User: The target is a copper-binding protein, with this sequence: MNLKIATALVLSLSTAGIARAEITVSEAYARAAMPSAPTGAIYMVLHNDGPEDDRLLAAESEIAAKTMLHGSSESAGGVMKMTGHAQGVVIPAGGSHAFAQGGDHVMLMGLTRSLEQGATVSLVLTFEQAGEMRLEVPVDLER
The starting nanobody, numbered sequentially like the target, is: EVQLVESGGGVVQPGGSLRLSCVASRIDNSPSPMAWYRQTPGNQRDWLATITSFGDTNYADSVKGRFTVSRDNAKNTVYLQMNSLRPEDTALYYCRDFKYNYWGQGTLVTVSS

Co-folded model of the target and the binder:
Amino acid sequence: MNLKIATALVLSLSTAGIARAEITVSEAYARAAMPSAPTGAIYMVLHNDGPEDDRLLAAESEIAAKTMLHGSSESAGGVMKMTGHAQGVVIPAGGSHAFAQGGDHVMLMGLTRSLEQGATVSLVLTFEQAGEMRLEVPVDLER
Amino acid sequence: EVQLVESGGGVVQPGGSLRLSCVASRIDNSPSPMAWYRQTPGNQRDWLATITSFGDTNYADSVKGRFTVSRDNAKNTVYLQMNSLRPEDTALYYCRDFKYNYWGQGTLVTVSS
Repeated sequence: MNLKIATALVLSLSTAGIARAEITVSEAYARAAMPSAPTGAIYMVLHNDGPEDDRLLAAESEIAAKTMLHGSSESAGGVMKMTGHAQGVVIPAGGSHAFAQGGDHVMLMGLTRSLEQGATVSLVLTFEQAGEMRLEVPVDLER
Repeated sequence: EVQLVESGGGVVQPGGSLRLSCVASRIDNSPSPMAWYRQTPGNQRDWLATITSFGDTNYADSVKGRFTVSRDNAKNTVYLQMNSLRPEDTALYYCRDFKYNYWGQGTLVTVSS
């Protein structure tokens, strides 16, 4: 009888071994300055409900020749500065990271088709802990 | 199921070069985002470089300008070209598949005079 209880605890440890960081995405949308623009951007909020920090390493989309994690930051003089995120973007354990206008965004360059209101854009995100995540992102030119 | 097999490790003098290969066999045969990591004894695996399914690359600052990741999707192979090798690059090098979250067995690189 007591041996069966110990065996059940071992099985619990086995299932706990699936402790992947859990990323969820909210408020995702894509836009461009004009429908025919060769460049677009994706904005979103990344939530990390997992126990460890995660890092967004890359993004890609089939509609763009090149995709970059790109950011704006305010320098000491109050000037907004565009920067690349070559090392990726950290999403803290139990926290979130916003890709918002005026800040970080996923830059889509060399668009192969127009970003039309109401269409969707396929986006693949690569996280260090969570792995690959696929999204369908609505185009919203009015946000 | 996915299997990843690294090769190309060996012993090289400081300033030398090596090219690592990672051959993947995948159930669906579609390319996936891949990365190279390295590990020294007693430490966690360090991320070095990522390559997307479409071939975009990103690098850790420690290797940028010296290492180049590339892929040949027809061969299901990802490469790591390592130039200007230093003794601190001595490590076990792993490739990783992000779609299925698989790791290779590793290939040893030793940089010593």

Reply: All structures and binding effects here are computed predictions rather than laboratory measurements.

User: Is the nanobody's F54E variant worse at binding than the starting template?

Reply: Yes, it is predicted to be far worse. In CDR2, F54 rests against target E60, S61 and E62, and its backbone hydrogen-bonds to E60. The variant has no reliable pose, plausibly because this acidic patch repels another negative charge.

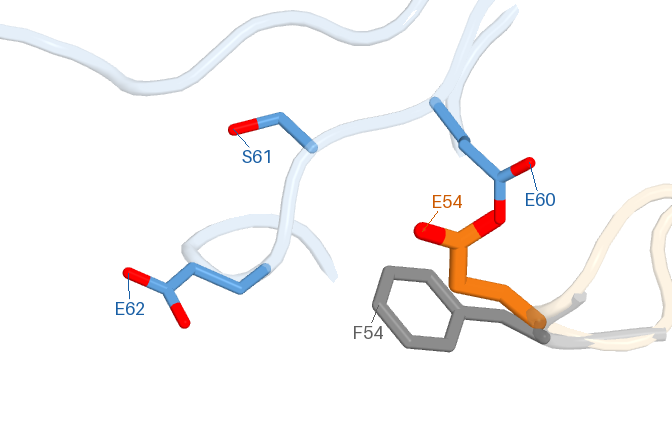
F54E laid onto the earlier pose, with the old side chain gray, the new one orange and target E60, S61 and E62 blue. Only one of the repeated predictions is pictured each time, with dashes for its possible hydrogen bonds; the description keeps to bonds found in a majority of the models.

User: Does R96H tighten or loosen the modelled complex?

Reply: It loosens it greatly. R96, in CDR3, donates a hydrogen bond to the backbone of target E128. With histidine, the binder cannot be placed confidently; the shorter side chain may fail to span that gap.

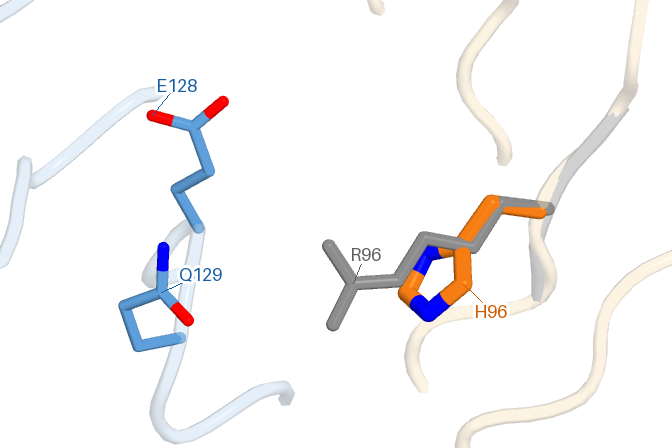
R96H laid onto the earlier pose, near target E128 and Q129.

User: What does F54L do to affinity?

Reply: It raises predicted affinity, and this variant becomes the template. Leucine keeps the backbone hydrogen bond to target E60 and packs against E60 and E62, though no longer S61. Binder D56 also gains packing against target T67. A smaller nonpolar side chain may fit the glutamates' carbon stems better.

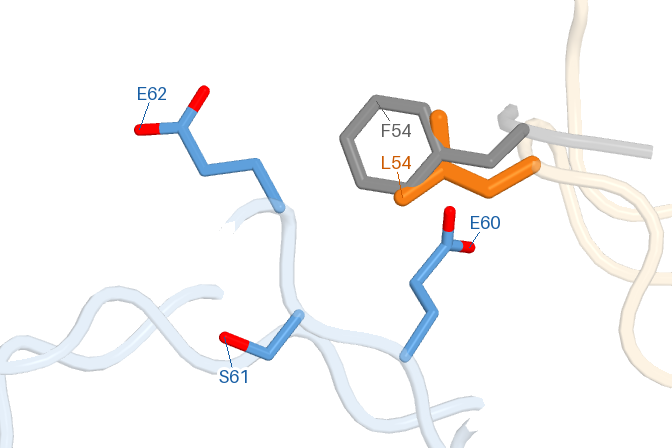
F54L beside target E60, S61 and E62.

User: How would binding shift if the binder took on T50R?

Reply: It is expected to weaken sharply. T50, in CDR2, lies against target strand residues L57 and A58. Arginine yields no dependable pose, suggesting that this nonpolar spot cannot accommodate a long, charged side chain.

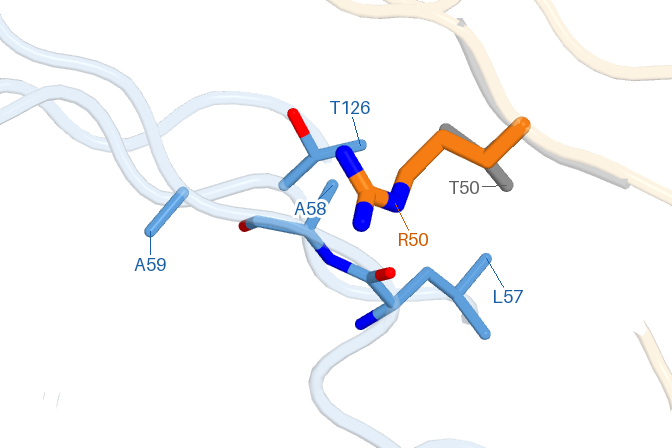
T50R laid onto the earlier pose, near target L57, A58, A59 and T126.

User: Does D56Y lose or gain affinity relative to the template?

Reply: It loses predicted affinity. D56, in CDR2, touches target K66 and T67 and hydrogen-bonds to the T67 backbone. Tyrosine retains the packing but bonds to the backbones of target A65 and K66 instead. Losing the T67 bond or accommodating the ring may be the cost.

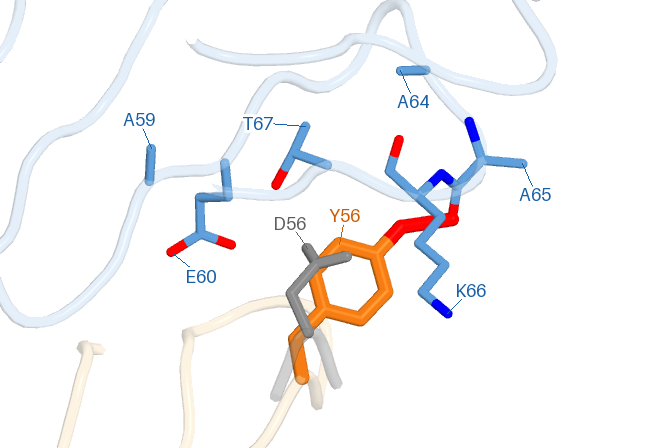
D56Y beside target A65, K66 and T67.

User: Is the effect of F98Y on affinity positive, negative or null?

Reply: Strongly negative, by prediction. F98, in CDR3, sits against target L57 and T126, whereas the variant's placement is uncertain. Tyrosine adds only a hydroxyl, so the site may lack either room or a hydrogen-bond partner for it.

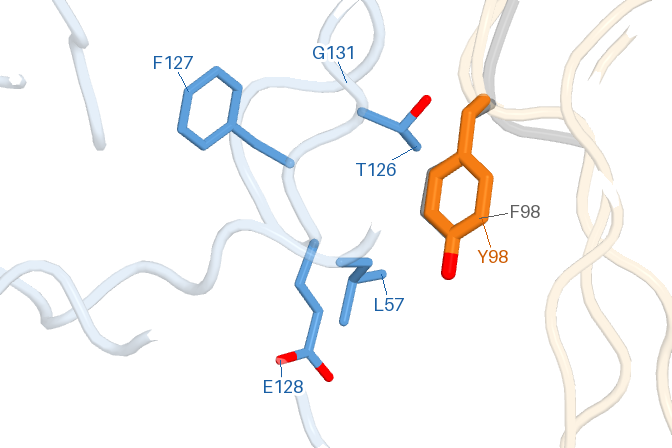
F98Y among target L57, T126, F127, E128 and G131.

User: Is S53N worse at binding than the template?

Reply: Yes, much worse in the model. S53, in CDR2, hydrogen-bonds to target E60 through its backbone. Asparagine could in principle do the same, yet no trustworthy pose emerges. That contact alone does not explain the loss.

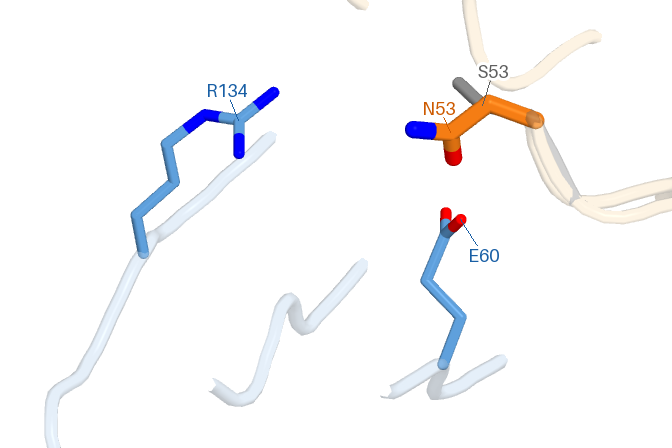
S53N laid onto the earlier pose, near target E60 and R134.

User: Does R96G tighten or loosen the complex?

Reply: It loosens the modelled complex severely. Glycine has no side chain to reach the backbone of target E128, and the binding arrangement becomes uncertain. Together with the histidine result, this suggests that arginine's reach or charge matters.

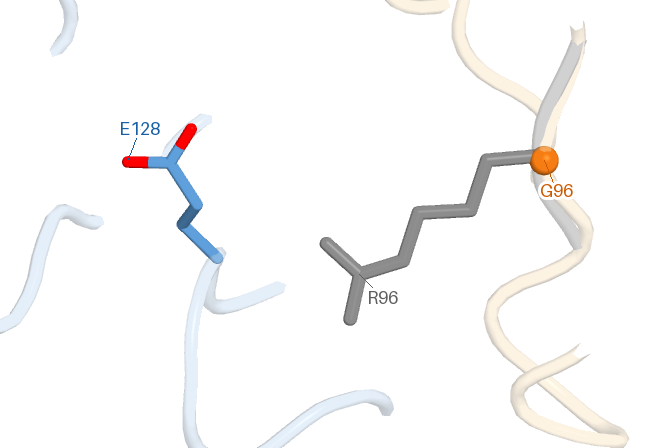
R96G laid onto the earlier pose, near target E128.

User: What does N101K do to affinity?

Reply: It raises computed affinity, so the template now carries F54L+N101K. N101, in CDR3, has no persistent target contact, while lysine just grazes target Q129, A130 and G131. Its length and positive charge may suit this generally acidic surface, though such faint contacts leave the reason uncertain.

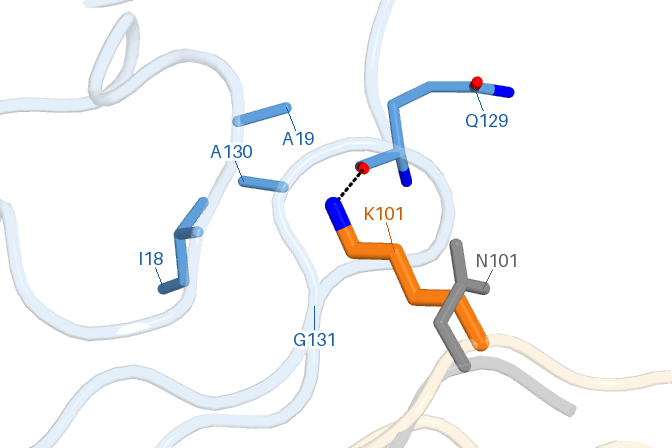
N101K near target Q129, A130 and G131.

User: How would binding shift with D56N?

Reply: Predicted binding hardly shifts, and the template keeps aspartate. Asparagine preserves the packing and backbone hydrogen bond with target T67 but loses contact with target K66, while binder T52 gains a hydrogen bond to target E60. The negative charge at position 56 appears dispensable.

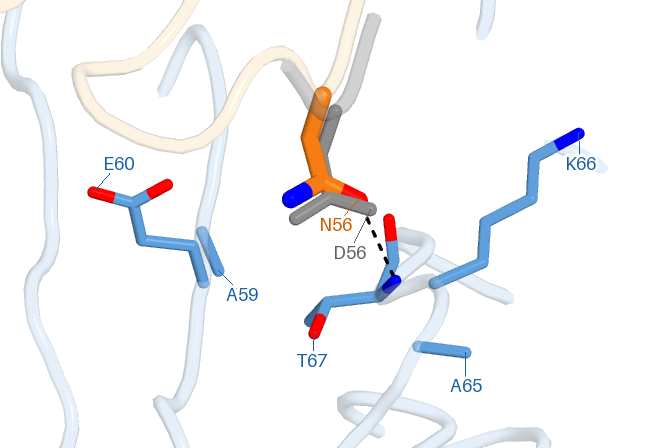
D56N near target E60, K66 and T67.

User: Does D56Q lose or gain affinity?

Reply: Neither, to any clear degree in the prediction, so the template stands. Glutamine keeps both contacts with target T67, adds a bond to the target's A59 backbone and leaves K66. Binder T52 gains a hydrogen bond to target E60, while binder T50 loses target L57. Both tolerated amides retain the T67 bond that tyrosine loses, which hints that it matters.

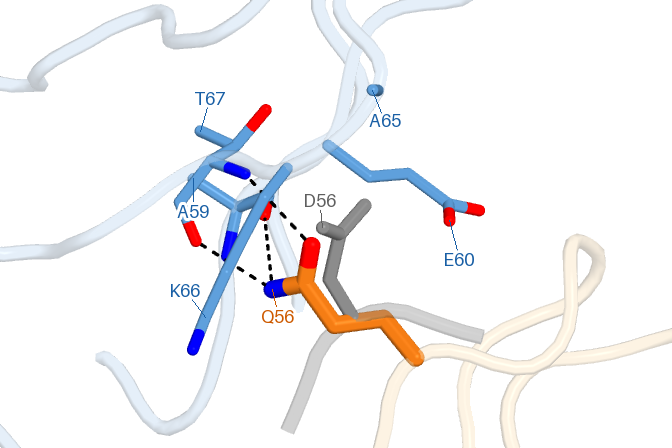
D56Q near target A59, E60, K66 and T67.

User: On the current template, is the effect of R96H positive, negative or null?

Reply: Again, the predicted effect is strongly negative. Histidine loses the bond to the target's E128 backbone and finds no lasting contact in its place. Binder T50 and D56 also lose packing against target L57 and T67, respectively. A new hydrogen bond from binder T52 to target E60 apparently cannot compensate.

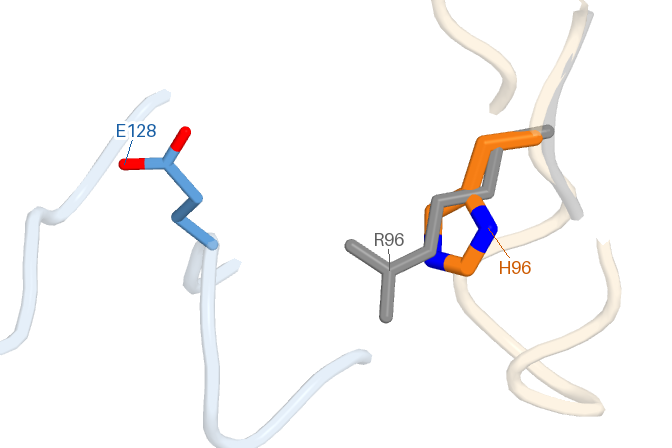
R96H beside target E128.

User: Is P33Y worse at binding than the template?

Reply: Yes, it is computed to be far worse. P33, in CDR1, meets target T126 and E132. Tyrosine contacts target L57, A58 and T126 and hydrogen-bonds to H85, but the pose moves. Although binder S53 gains a bond to target E60, binder Y37 loses its bond to target E128, and binder W47 and T50 leave target L57. The ring seems to win its contacts by displacing its neighbours.

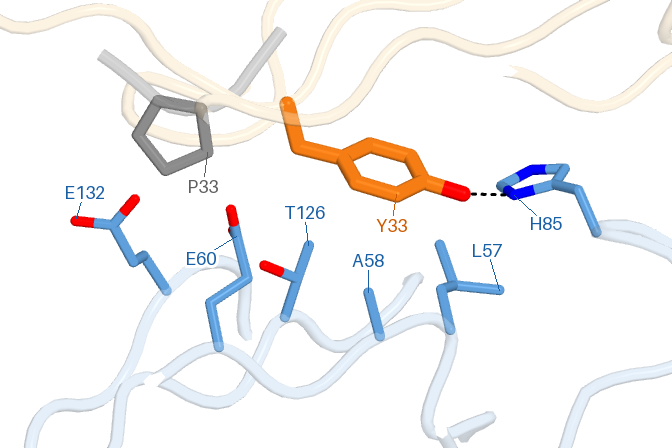
P33Y among target L57, A58, H85, T126 and E132.

User: Does L54N tighten or loosen the complex?

Reply: It loosens the modelled complex. Asparagine keeps the backbone bond and packing with target E60 but gives up E62, and binder D56 no longer packs against target T67. Since asparagine is close to leucine in size, nonpolar character is probably what this position needs.

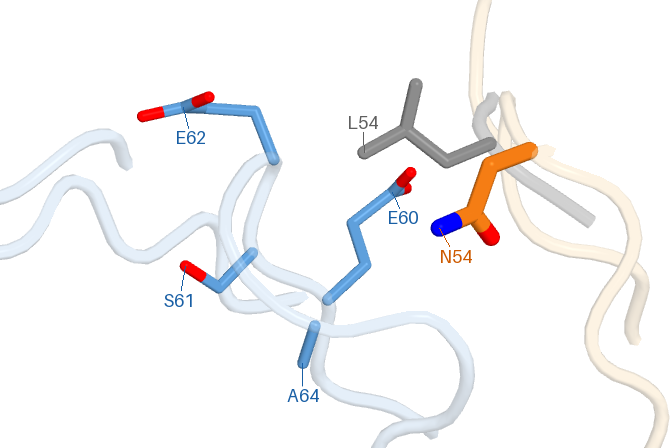
L54N beside target E60, S61, E62 and A64.

User: What does K99R do to affinity?

Reply: It raises predicted affinity and joins the template. K99, in CDR3, only brushes target E132, whereas arginine packs against it and forms a salt bridge. Its broad guanidinium group pairs well with a carboxylate. That seemingly outweighs binder K101 approaching the similarly charged target R20, and binder T50 and D56 losing their packing against target L57 and T67.

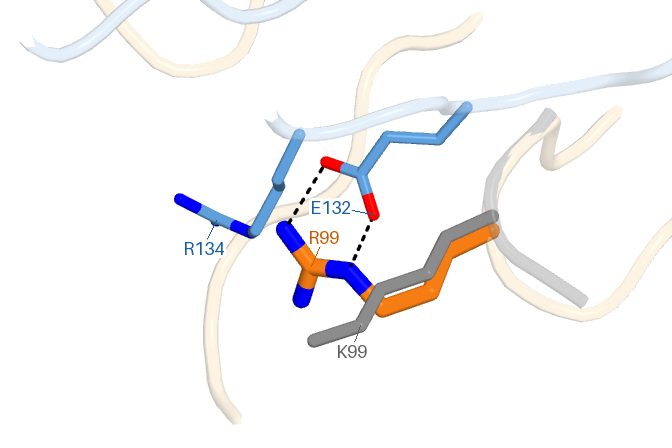
K99R near target E132 and R134, with the old binder laid onto the new pose.

User: How would binding shift with F98R?

Reply: It is expected to weaken drastically. In this template, F98 nestles among target L57, T126, E128 and G131, and its backbone hydrogen-bonds to that of E132. Arginine gives no convincing pose. As with tyrosine, a longer side chain with a polar tip appears unsuited to this site.

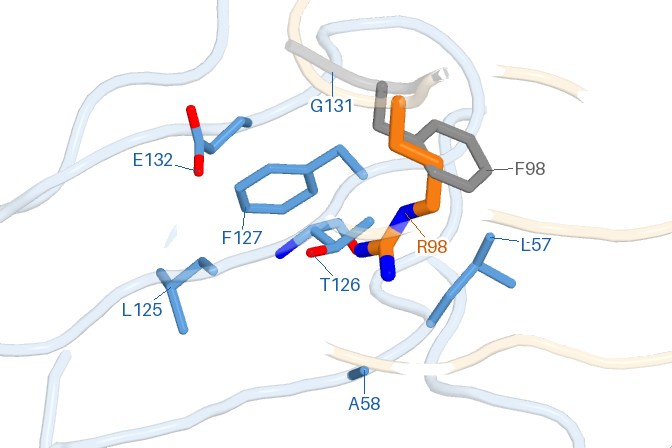
F98R laid onto the earlier pose, near target L57, T126, G131 and E132.

User: Does T52L lose or gain affinity?

Reply: It loses a great deal of predicted affinity. T52, in CDR2, lies against target E60. Leucine additionally reaches target A58, and binder D56 gains a salt bridge with target K66. However, binder P33, Y37 and W47 lose their respective contacts with target T126, E128 and L57. As with P33Y, extra bulk may wedge the surfaces apart.

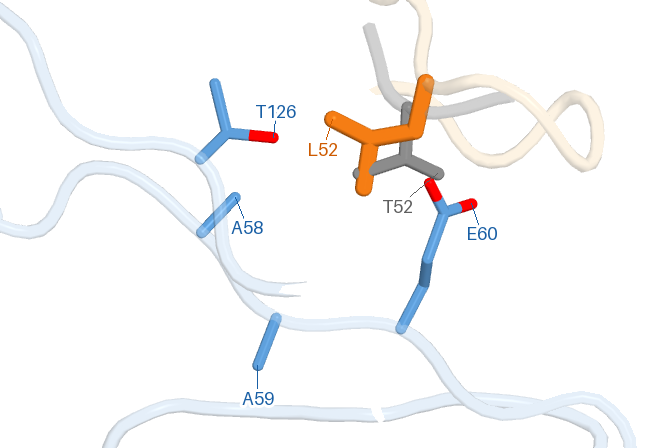
T52L near target A58, A59, E60 and T126.

User: Which design is best overall?

Reply: It is F54L+N101K+K99R, predicted to bind far better than the start, with moderate confidence in the modelled interface. Its sequence is: EVQLVESGGGVVQPGGSLRLSCVASRIDNSPSPMAWYRQTPGNQRDWLATITSLGDTNYADSVKGRFTVSRDNAKNTVYLQMNSLRPEDTALYYCRDFRYKYWGQGTLVTVSS

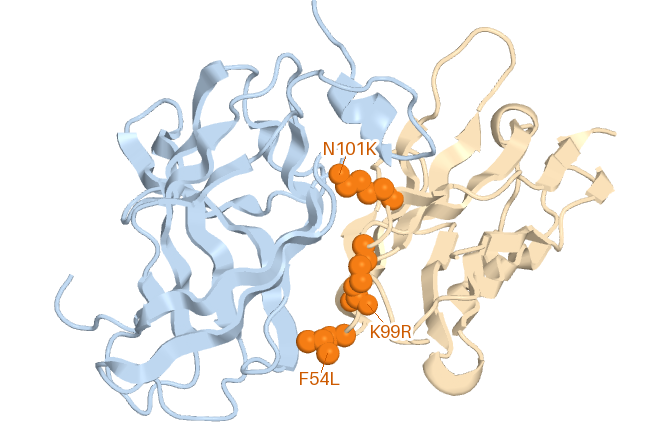
The final complex, with the target pale blue, the binder pale orange and the F54L, K99R and N101K side chains as orange spheres.

User: What does this target want from a binder?

Reply: In CDR3, the predictions favor phenylalanine at 98 against target L57 and T126, and arginine at 99 to pair with target E132. They favor lysine at 101, which in the final model touches target A130 and bonds to its backbone. They also favor keeping R96, although its bond to target E128 is not among the final contacts.

In CDR2, they favor nonpolar leucine at 54 against target E60 and E62, with small residues at 50, 52 and 53, much like the compact proline at 33 in CDR1. Position 56 accepts aspartate, asparagine or glutamine. Other binder residues support the interface but are untested: Y37 bonds to target E128, W47 and N58 meet target L57, and W47, Y59 and D61 engage target Q87.

The predictions argue against a polar or acidic residue at binder position 54, a polar tip at 98, a shorter side chain at 96, tyrosine at 56, and added bulk at 33, 50, 52 or 53, even where it creates new contacts.